# Designing a nanobody against PsbQ

Our target is the photosystem II protein PsbQ from Cyanophyceae.

Here is the target sequence: MLRVPGVVADLTTSLTVEEKVAFRRQSIRVMKEQFELATVAAKAQDYAIARDNFFVPGRRIWFMFGGTIKRQSPTLYEPLQSRLNRINTSLGQSRPQQNALMSDLQEVNRLMQQAVTTSDANL

And here is the starting nanobody, numbered straight along its chain: QVQLVESGGGLVQPGGSLRLSCAASGSLFKFITYGWYRQAPGKQRELVAHISGDGSTNYADSVKGRFTISRDNAKNTVYLQMNSLKPEDTAVYYCNERLFIQIGPGKYVKLPDDSWGQGTQVTVSS

Every structure and outcome we discuss comes from computed predictions of the interface, with no measured affinities behind it.

## 1. Positions 102 and 106

With Gln102→Thr and Gly106→Asn, both in the binder's CDR3 loop, predicted binding comes out weaker than for the starting nanobody. Before and after, these positions only graze target Gln26 and Gly6, respectively, so the contacts explain little. Glycine may allow a turn that asparagine makes harder. The starting nanobody remains the current lead.

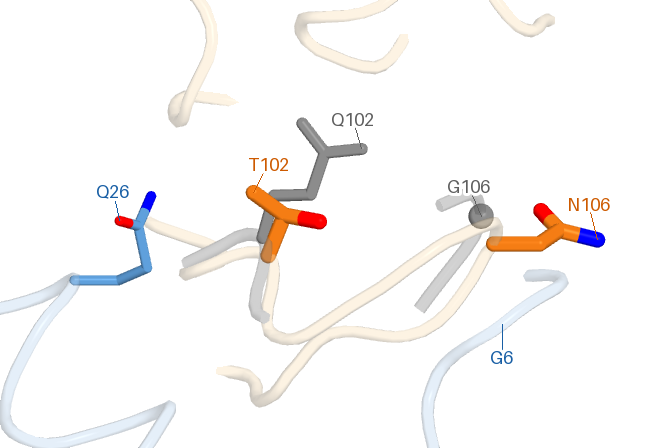
Gly106→Asn and Gln102→Thr, with old side chains in gray, new ones in orange, and target Gly6 and Gln26 in blue. Each close-up shows one of several predicted models, with close polar atoms joined by dashes; the text counts only contacts that most of the models share.

## 2. Positions 109 and 110

Under Val109→Arg and Lys110→Ile, modelled binding is far worse. In the current lead, Val109 rests against target Leu15 and Phe23, while Lys110 meets target Asp10 and hydrogen-bonds to Ala9, backbone to backbone. The variant cannot be placed reliably, so we can only suspect that arginine's charge suits that greasy patch poorly.

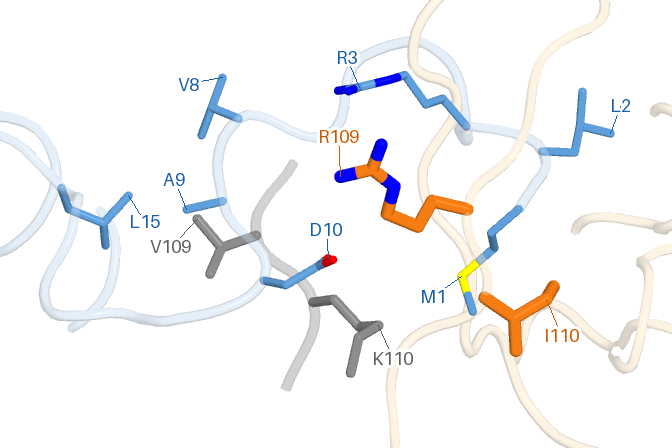
Val109→Arg and Lys110→Ile laid onto the earlier pose, near target Ala9, Asp10 and Leu15.

## 3. Positions 29 and 98

Next come Phe29→Asn and Arg98→Gly, and the predicted effect on binding is favorable. In CDR1, Phe29 lay against target Gln34, whereas asparagine meets target Pro57. Arg98 had no lasting contact, and glycine just brushes target Arg60. Elsewhere, binder Lys30 gains a salt bridge to target Glu33. Shedding bulk may help both loops settle, though we cannot separate the changes. Both carry forward.

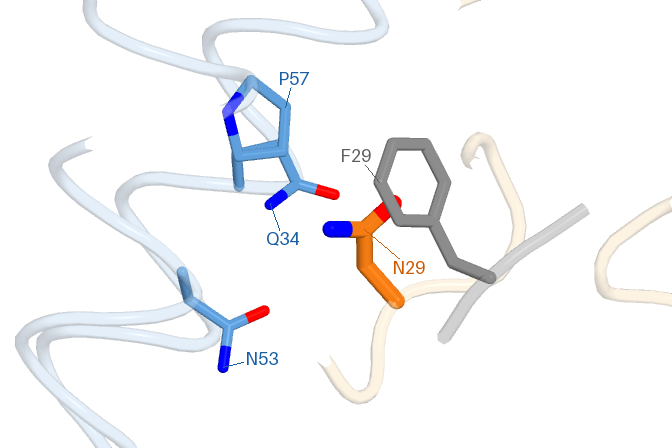
Phe29→Asn with target Gln34, Asn53 and Pro57.

## 4. Positions 97 and 99

With Glu97→Ser and Leu99→Asn, computed binding is weaker than for the current lead. Glu97 formed a salt bridge with target Arg60, and Leu99 nestled against target Pro57 and Ile61. Neither replacement holds a contact, and the nanobody shifts. Small, neutral, polar side chains seem poor substitutes for that charge and hydrophobic surface.

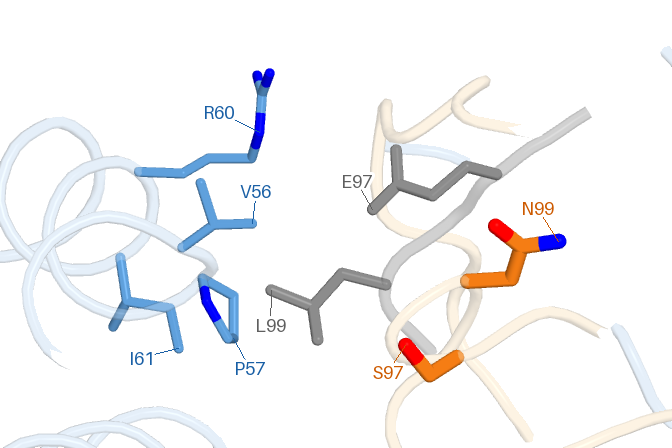
Leu99→Asn and Glu97→Ser with target Pro57, Arg60 and Ile61.

## 5. Positions 98 and 100

Under Gly98→Asp and Phe100→Tyr, binding is expected to be worse. Tyrosine covers target Val4 and Val7, just as phenylalanine did. You might imagine the aspartate pairing with target Arg60, but it finds no steady partner, and binder Glu97 loses its own salt bridge there. Perhaps adjacent acids disturb the loop.

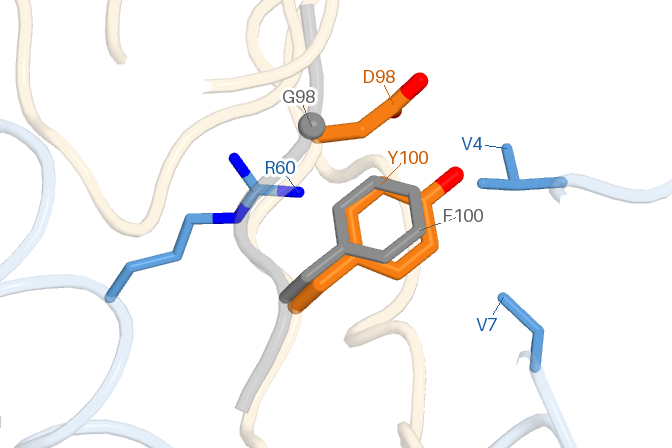
Phe100→Tyr and Gly98→Asp with target Val4, Val7 and Arg60.

## 6. Positions 32 and 101

For Ile32→Asp and Ile101→Leu, the prediction is strongly unfavorable. Aspartate gives up Ile32's hydrophobic contact with target Val56. Leucine at 101 keeps target Phe23, Ser27 and Val30 but loses Gln26. Putting a charge beside a valine is a plausible culprit, although leucine's different branching could matter too.

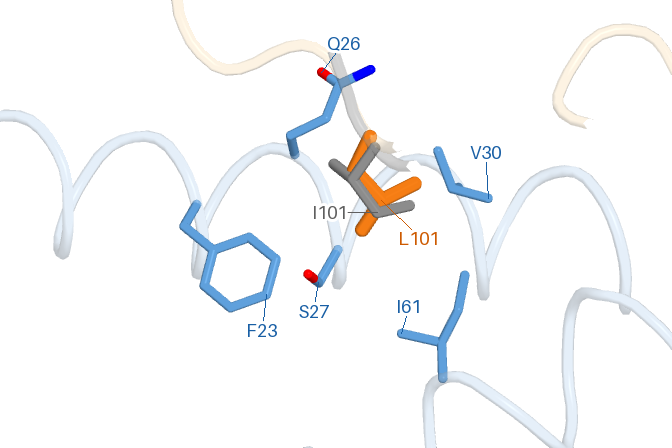
Ile101→Leu with target Phe23, Gln26, Ser27 and Val30.

## 7. Positions 110 and 114

With Lys110→Arg and Asp114→Phe, predicted binding comes out weaker. Both original residues only skim the target in the current lead. Now Arg110 makes a backbone hydrogen bond with target Ala9, and Phe114 leans on target Arg60. Those gains don't explain the result, but removing a negative charge near that arginine might.

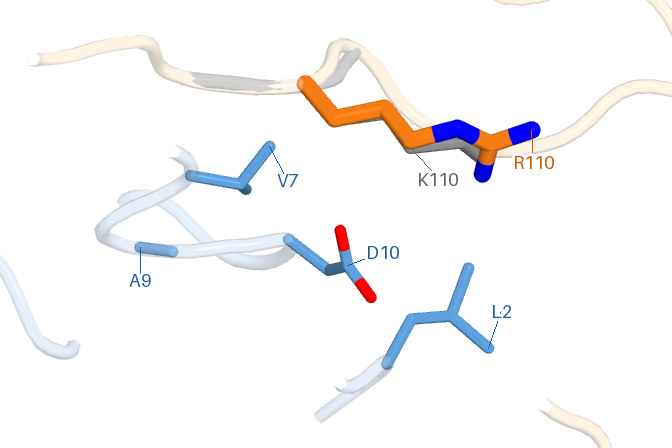
Lys110→Arg with target Val7, Ala9 and Asp10.

## 8. Positions 58 and 108

Under Asn58→Met and Tyr108→Val, modelled binding is worse. In CDR2, methionine loses Asn58's contact with target Pro5. Tyr108 lay along target Gly6 and Val7, with backbone hydrogen bonds to Gly6 and Val8. Valine instead touches target Val8 and bonds to the backbone of Ala9. Either disturbance along this N-terminal loop could be responsible.

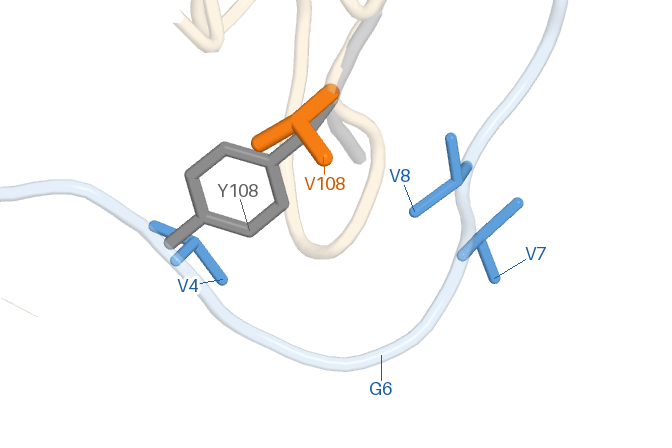
Tyr108→Val with target Gly6, Val7 and Val8.

## 9. Positions 31 and 108

Now take Phe31→Tyr and Tyr108→Lys, where the computed verdict is favorable. Tyr31 keeps the ring's contacts with target Val30, Glu33 and Gln34 and adds a hydrogen bond to Glu33. Lys108 gives up the backbone bonds to target Gly6 and Val8 and only grazes that loop. The new bond on the helix may outweigh that loss, though neither change is tested alone. Both join the current lead.

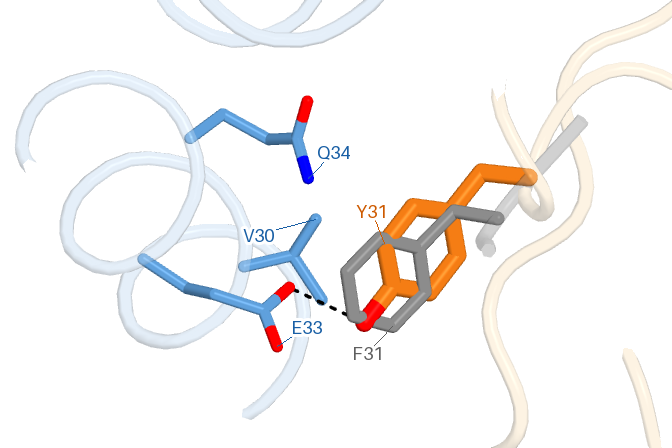
Phe31→Tyr with target Val30, Glu33 and Gln34.

## 10. Positions 28, 102 and 109

With Leu28→Arg, Gln102→Glu and Val109→Ile, predicted binding comes out stronger. Position 28 goes from brushing target Asp52 to making a backbone hydrogen bond with it, while 102 still only skims target Gln26. Isoleucine, a carbon larger than valine, keeps target Leu15 and Phe23 and also reaches Val7, plausibly filling that hydrophobic patch better. All three carry forward and share the credit.

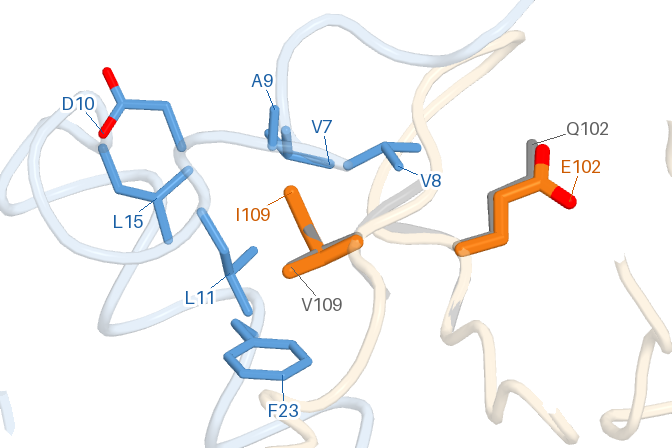
Val109→Ile and Gln102→Glu, with target residues including Val7, Leu15 and Phe23.

## 11. Positions 28, 33 and 111

Under Arg28→Leu, Thr33→Ile and Leu111→Ile, computed binding is essentially unaffected. Position 28 loses its bond to target Asp52, and 33 has no steady contact either way. Position 111 stays on target Phe23 while trading Arg60 and Ile61 for Met64. Unless effects cancel, Arg28 looks dispensable and 111 accepts either isomer. We keep the current lead.

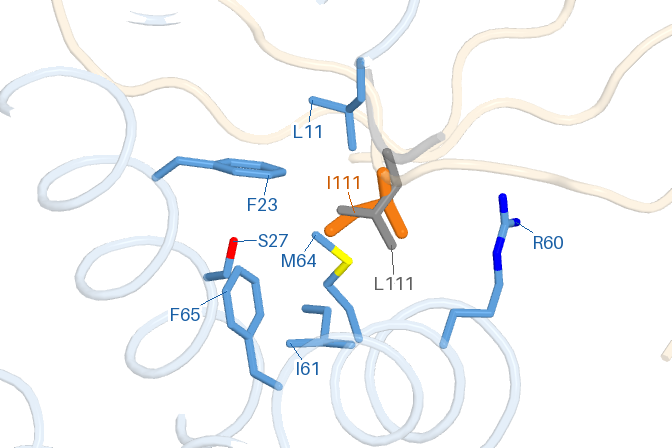
Leu111→Ile with target Phe23, Arg60, Ile61 and Met64.

## 12. Positions 32, 52 and 99

For Ile32→Ala, Ser52→Thr and Leu99→Thr, the predicted effect is unfavorable. The shorter alanine loses target Val56, and binder position 52 has no lasting contact before or after. Thr99 hydrogen-bonds to target Arg60, where leucine lay against it, while binder Glu97 loses its backbone bond to that arginine. The new polar contact apparently cannot repay these losses.

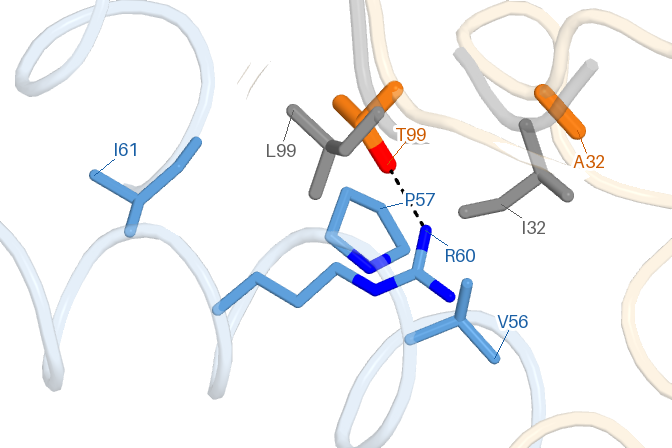
Leu99→Thr and Ile32→Ala with target Val56 and Arg60.

## 13. Positions 31 and 103

With Tyr31→Arg and Ile103→Gly, modelled binding is weaker. Arg31 keeps target Val30, loses Gln34 and forms a salt bridge with Glu33. But notice that binder Lys30 loses its bridge to the same glutamate, so there may be little net gain. Meanwhile, glycine has no side chain to replace Ile103 against target Glu19, Ala22 and Phe23.

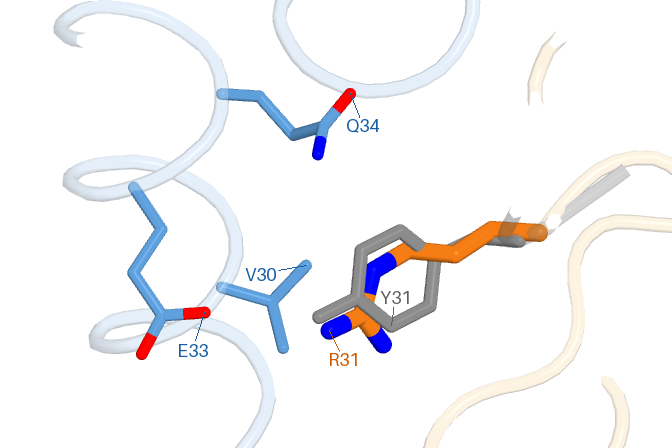
Tyr31→Arg with target Val30, Glu33 and Gln34.

## 14. Positions 31, 99 and 112

Under Tyr31→Met, Leu99→Trp and Pro112→Lys, binding is expected to be far worse. Methionine touches target Val30 and Pro57 but lacks tyrosine's hydrogen bond to Glu33. Position 99 moves from target Arg60 to Val56, and lysine abandons proline's seat on target Leu11 and Met64. The whole pose shifts, perhaps to accommodate the bulky tryptophan or the new charge.

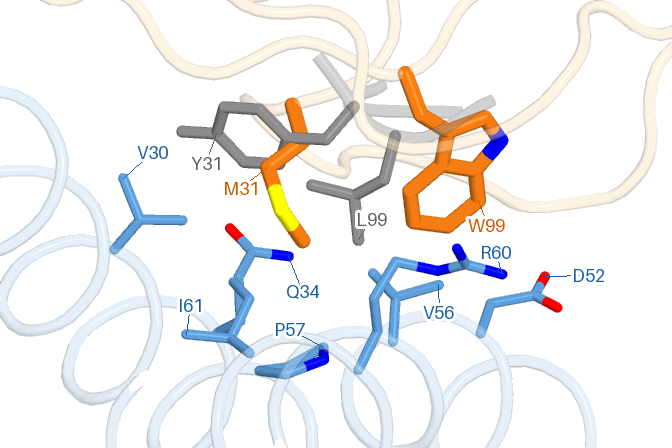
Tyr31→Met and Leu99→Trp with target Val30, Val56, Pro57 and Arg60.

## 15. Positions 59 and 109

For Tyr59→Arg and Ile109→Val, the computed call is neutral. Tyr59 only brushed target Leu2, and arginine holds no contact. Valine lets go of target Val7 but keeps Leu15 and Phe23, suggesting that isoleucine's extra reach is not essential. The current lead stands.

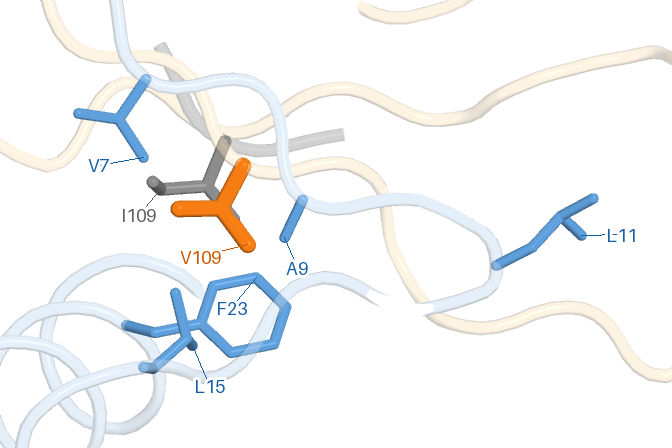
Ile109→Val with target Val7, Leu15 and Phe23.

## 16. Positions 29, 108 and 109

With Asn29→Tyr, Lys108→Met and Ile109→Phe, predicted binding comes out weaker. Tyr29 swaps asparagine's hydrogen bond to target Gln34 for packing against Val30, Gln34 and Pro57. Position 108, previously peripheral, gains backbone bonds to target Val7 and Ala9, and Phe109 spreads as far as target Leu11 and Met64. Yet the pose shifts, and binder Lys30 loses its salt bridge to target Glu33. The larger rings may gain contacts at their neighbors' expense.

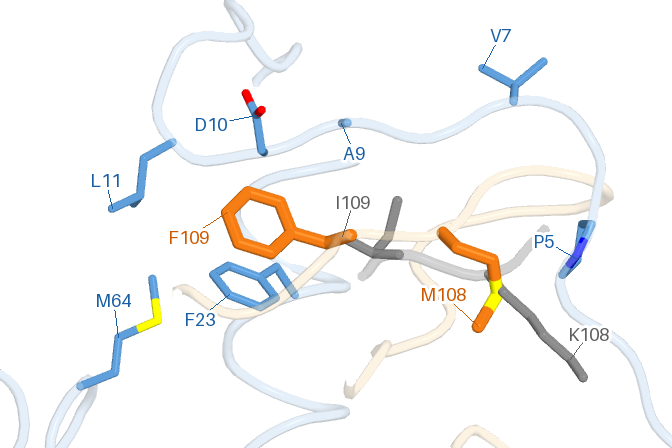
Ile109→Phe and Lys108→Met with target Val7, Ala9, Leu11, Phe23 and Met64.

## 17. Positions 29 and 107

Under Asn29→Phe and Lys107→Gln, modelled binding is far worse. Again a ring at 29 lies against target Val30, Gln34 and Pro57, without the hydrogen bond. Neutral glutamine cannot keep Lys107's salt bridge to target Glu19, and binder Glu97 loses its bridge to target Arg60. Together, these polar losses may account for the large drop.

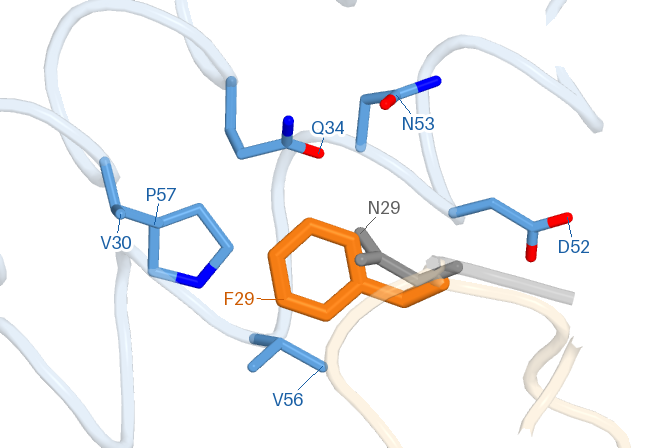
Asn29→Phe with target Val30, Gln34 and Pro57.

## What PsbQ wants from a binder

So the best overall is design 10, predicted to bind far better than the start, with moderate confidence in its modelled interface. It carries Leu28→Arg, Phe29→Asn, Phe31→Tyr, Arg98→Gly, Gln102→Glu, Tyr108→Lys and Val109→Ile.

Here is its sequence: QVQLVESGGGLVQPGGSLRLSCAASGSRNKYITYGWYRQAPGKQRELVAHISGDGSTNYADSVKGRFTISRDNAKNTVYLQMNSLKPEDTAVYYCNEGLFIEIGPGKKIKLPDDSWGQGTQVTVSS

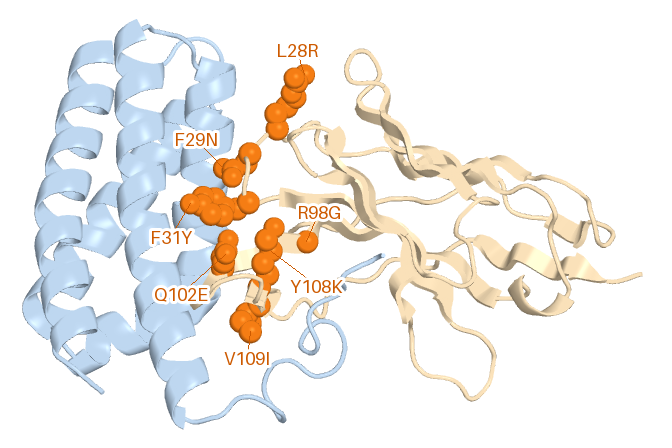
The final complex, with the target pale blue, the binder pale orange and side chains that differ from the start as orange spheres.

What should you take away? The changes always come in groups, so lessons about single positions are inferences. Still, the predictions favor a hydrophobic CDR3 surface around target Phe23, built from binder Ile101, Ile103, Ile109 and Leu111, with Pro112 against target Leu11 and Met64. Valine at 109 and isoleucine at 111 appear tolerated.

Around that core, they favor matched charges: binder Glu97 and Asp113 with target Arg60, binder Lys30 with target Glu33, and binder Lys107 with target Glu19. Leucine at 99 also rests on that arginine. In CDR1, they favor a small polar asparagine at 29 for target Gln34, a hydrogen-bonding tyrosine at 31 for target Glu33, and a hydrophobic isoleucine at 32 for target Val56.

They disfavor designs with aromatic rings at 29, a charge or a large ring at 109, polar or oversized residues at 99, or lost hydrophobic bulk at 32 and 103. And they repeatedly disfavor new contacts that come at the price of an established salt bridge.